Engineer: The target is the polar-differentiation response regulator DivK from Piscirickettsiaceae: MESFKILLVEDNLVNQKVAVALLEKMGYQADITANGQEALEALAQTPYDLILMDCQMPVKDGYETTRAIRALDNPLSDIPIIAMTANAMAGDDEKCYEAGMNDYMTKPINSKLMAEKIDAFAKRKNAAKQVNKHC

The starting nanobody, numbered sequentially along its chain, is: QVQLQESGGGLVQAGGSLRLSCAASGSIESIHRSGWYRQAPGKLRELVAAIRSSGSTNYADSVKGRFTISRDNAKNTVYLQMNSLKAEDTAVYYCNARIEEGVLIDLYWGQGTQVTVSS

Structure prediction before any mutation:
Amino acid sequence: MESFKILLVEDNLVNQKVAVALLEKMGYQADITANGQEALEALAQTPYDLILMDCQMPVKDGYETTRAIRALDNPLSDIPIIAMTANAMAGDDEKCYEAGMNDYMTKPINSKLMAEKIDAFAKRKNAAKQVNKHC
Amino acid sequence: QVQLQESGGGLVQAGGSLRLSCAASGSIESIHRSGWYRQAPGKLRELVAAIRSSGSTNYADSVKGRFTISRDNAKNTVYLQMNSLKAEDTAVYYCNARIEEGVLIDLYWGQGTQVTVSS
């Protein structure tokens, strides 16, 4: 059975370690990149199933990175992207959706909510593979 | 599974009009947000217009006053009425929709429809 491949895009080393620890407790592993440019390079090498995208990063932020991913001329342009944002003010969800993100979570990350969202995407991937096999 | 199907694209002369449609099919509990985006060769995909379930809309500055987004909730279809078209509006137009399926709210994209505006 193929694993569910997660890319974590996060520039802060402490936040990286916290997110990885949470993912490991849920039974998931993640590759880590520190900015949007590294994330695009990683996508060129590995077909990830889900991106956890920090919105506020230097160089290329999560919104710019998402726009670049959606502009790709290949199936990775549809990859699920869940934003991680520090701000839950009115209108901040529209920033995420405008950039093309699937969903968002506010920091500090609720581990139960994170698990629910990731598990749902993983189950959807498995169901899609079963449908394709029945053709 | 939810699928989005765009229609209404084509070739039109500058100053003309087109109406794009995006029909959503499949297992849909509710649609939270629908949007139209466009991508010209060598450019990023940019927002054109969005409509939320509340009815509130958002437009790119370059299309304000010329384009109108609307919905038919009974048909799960979103429309983009494009008037006073310009050569710079030439692009592939994609719809997307943020749709609730049980506990998961997810984003779906259409495959795109070409709009070409000739002078």

Analyst: Every structure and outcome here is predicted by computation rather than measured.

Engineer: What does Arg33Gly/Arg52Gly, in the binder's CDR1 and CDR2, do?

Analyst: It is inferior to the start by the score. Both arginines form salt bridges with target Glu94, while Arg52 also pairs with target Asp93 and Arg33 rests on target Tyr97. With glycines no reliable pose emerges, perhaps because nothing complements that acidic patch. The start remains the baseline.

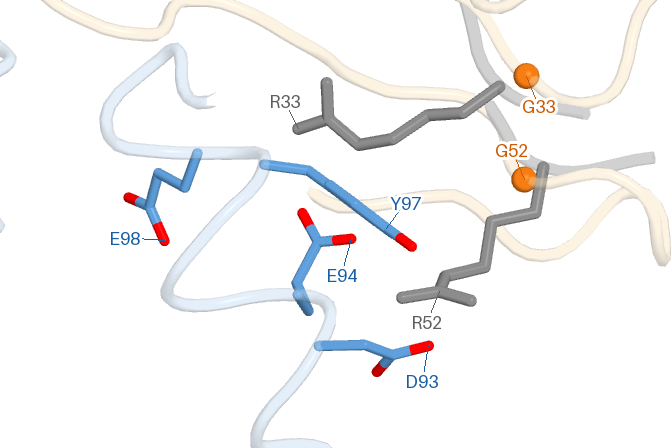
Arg33Gly/Arg52Gly is overlaid on the earlier pose near target Asp93, Glu94 and Tyr97, with old side chains gray, new ones orange and target residues blue. Dashes in these pictures mark polar contacts in a single prediction; a bond that most other predictions lack is treated as absent in the text.

Engineer: And Ile105Lys/Asp106Ile, in CDR3?

Analyst: That pair is superior by the score and becomes the baseline. Ile105 only grazes target Asn102, whereas Lys105 makes a backbone hydrogen bond to it and a salt bridge with target Asp103. Ile106 gives up aspartate's bonds to target Asn102 and Arg124 but still lies against Phe121 and Arg124. A nonpolar side chain plausibly suits that aromatic ring, though neither replacement can be credited alone.

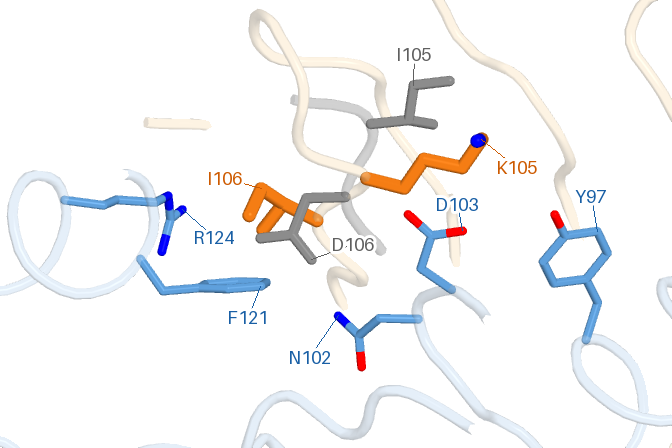
Ile105Lys/Asp106Ile is shown with target Asn102, Asp103, Phe121 and Arg124.

Engineer: How does Asn58Lys/Leu107Ala, in CDR2 and CDR3, compare?

Analyst: By the score it is inferior, so it is dropped. Lys58 turns a marginal contact into a salt bridge with target Glu98. Ala107 trades leucine's contact with target Gly100 for one with Tyr97 and a main-chain hydrogen bond to Asn102. These gains don't explain the decline; lost leucine bulk might.

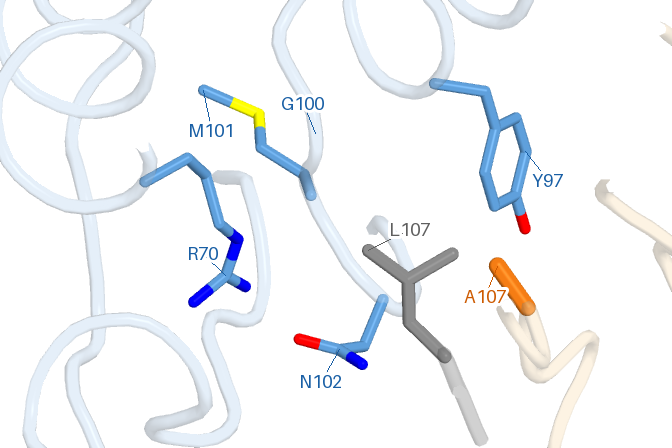
Leu107Ala appears beside target Tyr97, Gly100 and Asn102.

Engineer: What about Leu104Ile in CDR3?

Analyst: This step is superior by the score and carries forward. Both isomers touch target Lys117, Ala120 and Phe121, so isoleucine's branching may simply fit that helix better. Elsewhere, binder Arg52 and Arg98 gain contacts with target Tyr97, although binder Lys105 now sits near the like-charged target Lys117.

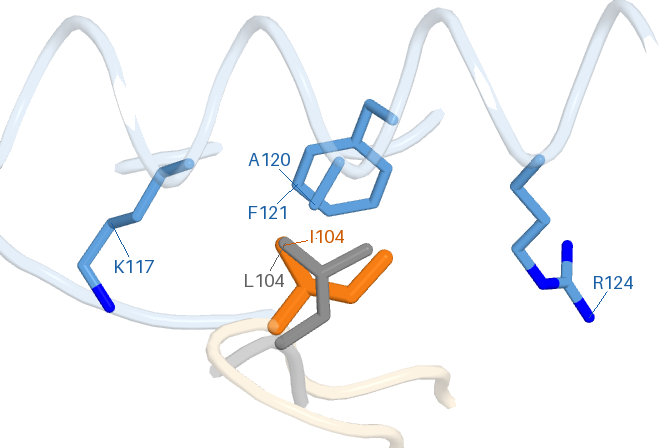
Leu104Ile faces target Lys117, Ala120, Phe121 and Arg124.

Engineer: What comes of Arg98Val/Glu101Gly, also in CDR3?

Analyst: The baseline stays, since this is inferior by the score. Val98 still touches target Tyr97 but cannot make arginine's hydrogen bonds to the backbone of Tyr97, Met101 and Asn102. Gly101 loses the salt bridge to target Arg124, and binder Lys105 loses its own to target Asp103. Any of these losses could contribute.

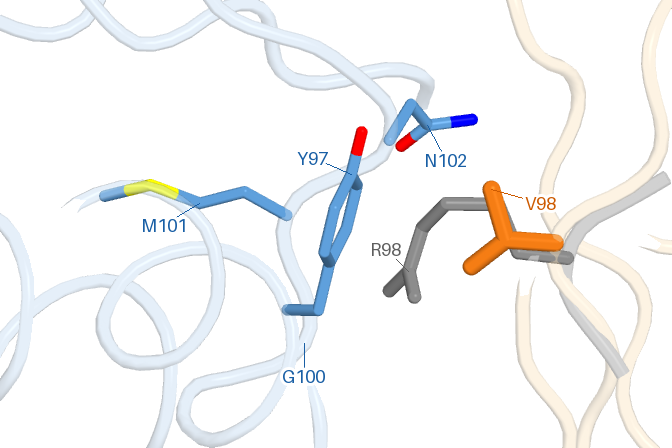
Arg98Val is drawn with target Tyr97, Met101 and Asn102.

Engineer: And Ile106Leu, in the same loop?

Analyst: The score is about level, and Ile106 stays. Leucine keeps the contact with target Arg124 but not Phe121, suggesting that this position need not reach the ring.

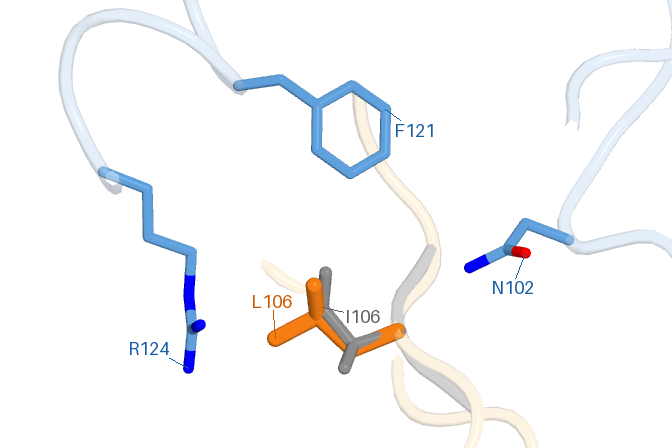
Ile106Leu is shown near target Asn102, Phe121 and Arg124.

Engineer: Back in CDR1, what does Arg33Phe do?

Analyst: It is far inferior by the score and is discarded. Phenylalanine keeps the contact with target Tyr97 and adds Glu98, but forfeits the salt bridge to Glu94. Binder Arg52 also comes off target Tyr97. In this baseline, an uncharged ring may be a poor match for that acidic surface.

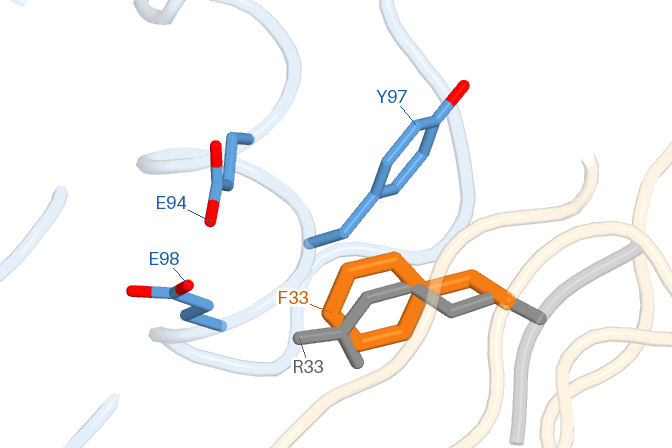
Arg33Phe appears with target Glu94, Tyr97 and Glu98.

Engineer: And next door, His32Val?

Analyst: That replacement is inferior by the score, so histidine remains. His32 leans on target Tyr97, while valine finds no lasting contact, and binder Arg52 again leaves that tyrosine. A flat ring probably reaches it better than a short, branched side chain.

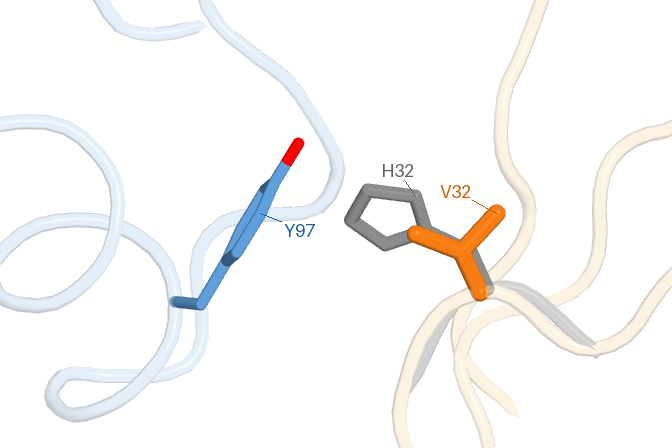
His32Val is drawn beside target Tyr97.

Engineer: What happens with the combination Arg33Phe/Arg98Val?

Analyst: It roughly ties with the baseline and is not adopted. The arginines' salt bridge to target Glu94 and hydrogen bonds to the target backbone disappear. Both new residues touch target Tyr97, with Phe33 also on target Glu98. Since Arg33Phe alone is far inferior, Val98 appears to offset its cost, though the contacts don't reveal how.

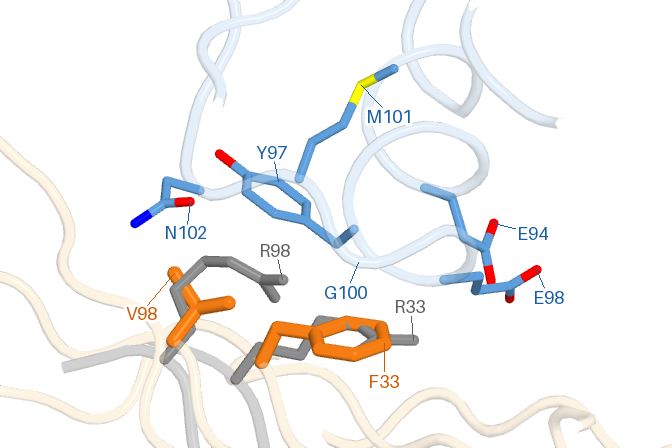
Arg33Phe/Arg98Val is shown with target Glu94, Tyr97, Glu98 and Asn102.

Engineer: How does Arg52Tyr fare in CDR2?

Analyst: It comes out inferior by the score, and Arg52 is kept. Tyrosine hydrogen-bonds to target Glu94 and still touches Tyr97, but the salt bridges to Asp93 and Glu94 are gone. A neutral hydroxyl seems a poor substitute for positive charge here.

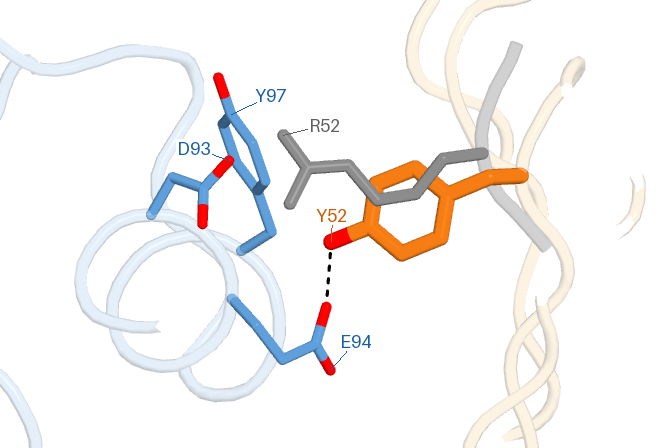
Arg52Tyr faces target Asp93, Glu94 and Tyr97.

Engineer: What about Ile104Gln/Lys105Thr in CDR3?

Analyst: By the score this step is far inferior, leaving the baseline unchanged. Ile104 sits against target Lys117, Ala120 and Phe121, and Lys105 bonds to target Asn102 and Asp103; the variant cannot be placed with confidence. Removing a hydrophobic contact and a charge pair together may unseat the loop.

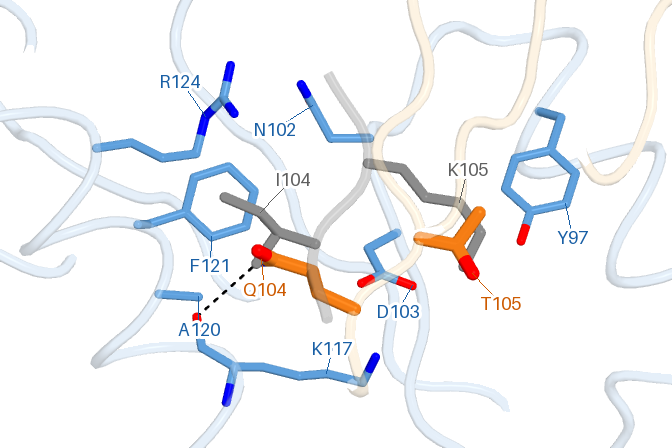
Ile104Gln/Lys105Thr is overlaid on the earlier pose near target Asp103, Lys117, Ala120 and Phe121.

Engineer: And Arg98Phe/Tyr108Ile, at either end of CDR3?

Analyst: This is superior by the score and becomes the baseline. Phe98 replaces arginine's hydrogen bonds with packing along the target's Gly100, Met101 and Asn102 loop. Ile108 loses tyrosine's hydrogen bond to target Arg124 and makes no stable contact. Binder Arg33 switches from target Glu94 to the Met101 backbone. In the binder framework, Gln39 and Arg45 gain hydrogen bonds to target Asp73 and Ala71 respectively, while Tyr37 and Leu47 release target Glu98. The binder may be settling differently, but this step cannot separate the two replacements.

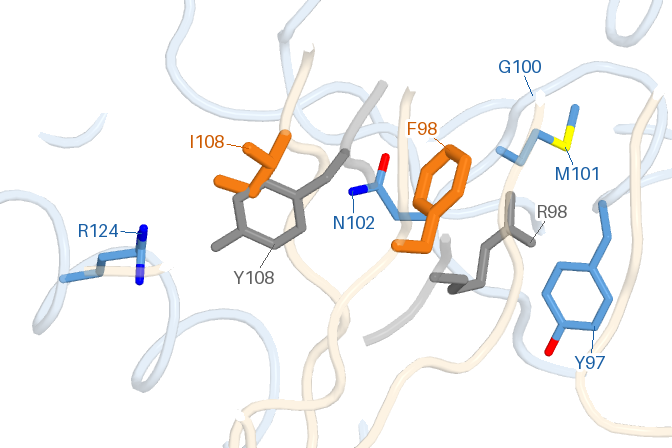
Arg98Phe/Tyr108Ile appears with target Gly100, Met101, Asn102 and Arg124.

Engineer: From there, what does Phe98Thr/Glu101Asp do?

Analyst: It proves inferior by the score and is set aside. Asp101 preserves the salt bridge with target Arg124, though not glutamate's packing. Thr98 only brushes target Tyr97 and Asn102, and the new hydrogen bonds from binder Arg33, Gln39 and Arg45 vanish. The ring may be supporting that arrangement.

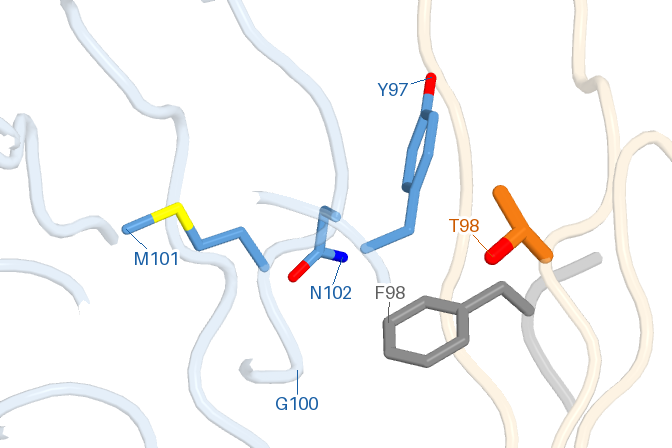
Phe98Thr is drawn with target Tyr97, Gly100, Met101 and Asn102.

Engineer: How about Arg52Ser/Phe98Val?

Analyst: That pair is far inferior by the score, so the baseline holds. Arg52 now only skims target Glu94, and serine has no consistent contact. Val98 touches target Tyr97 instead of the loop, and the same hydrogen bonds disappear. This again suggests a role for the ring, although losing the charge of Arg52 may also count.

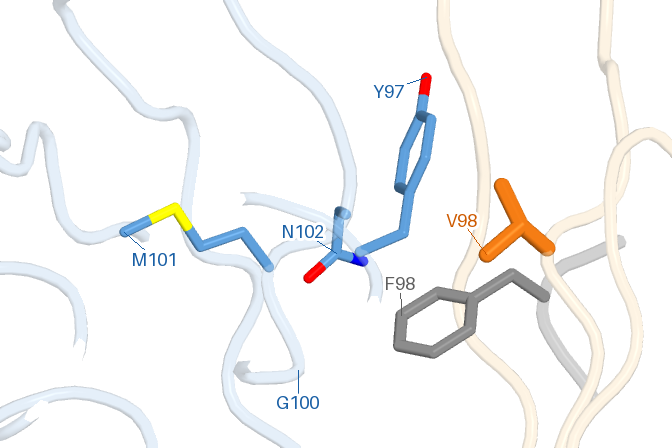
Phe98Val is shown beside target Tyr97, Gly100, Met101 and Asn102.

Engineer: And Arg33Ala/Leu107Trp?

Analyst: It is far inferior by the score and is not kept. In the baseline, Arg33 engages target Tyr97 and Met101, while Leu107 nestles against target Arg70 and Asp78. The variant yields no dependable pose. Alanine may be too short, tryptophan too bulky, or both.

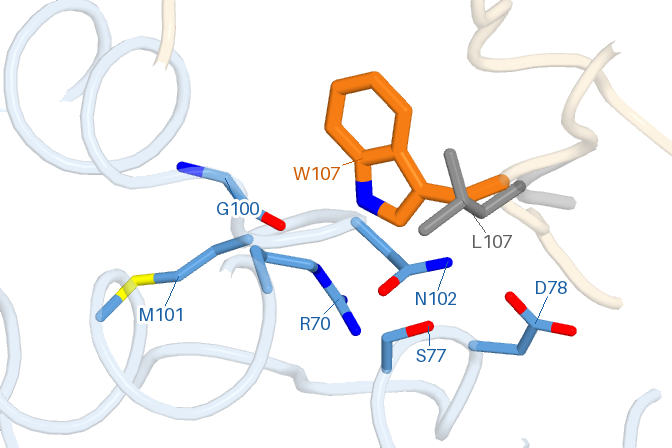
Leu107Trp is overlaid on the earlier pose near target Arg70, Ser77 and Asp78.

Engineer: Which design is best overall?

Analyst: The one carrying Arg98Phe/Leu104Ile/Ile105Lys/Asp106Ile/Tyr108Ile is far superior to the start by the score, with a confidently predicted interface: QVQLQESGGGLVQAGGSLRLSCAASGSIESIHRSGWYRQAPGKLRELVAAIRSSGSTNYADSVKGRFTISRDNAKNTVYLQMNSLKAEDTAVYYCNAFIEEGVIKILIWGQGTQVTVSS

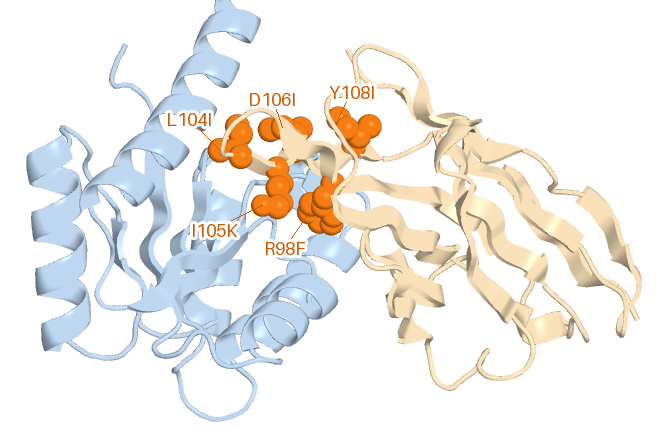
The final complex shows the target pale blue, the binder pale orange and side chains that differ from the start as orange spheres.

Engineer: What does this target want from a binder?

Analyst: The predictions favor an interface led by CDR3, with nonpolar side chains at 104 and 106 against the target helix spanning Lys117 to Arg124. Isoleucine is preferred at 104, while leucine serves about equally at 106. They also favor designs with Phe98 on the target's Gly100 to Asn102 loop, Lys105 paired with target Asp103, Glu101 paired with target Arg124, and a medium-sized leucine at 107. Binder His32 and Arg33 cover target Tyr97, and framework hydrogen bonds add support.

They argue against stripping the charge from binder Arg33 or Arg52, shrinking His32 or Phe98, or putting neutral polar residues at both 104 and 105. Several of these preferences rest on paired replacements, and positions 33 and 98 appear coupled, so they are best judged together.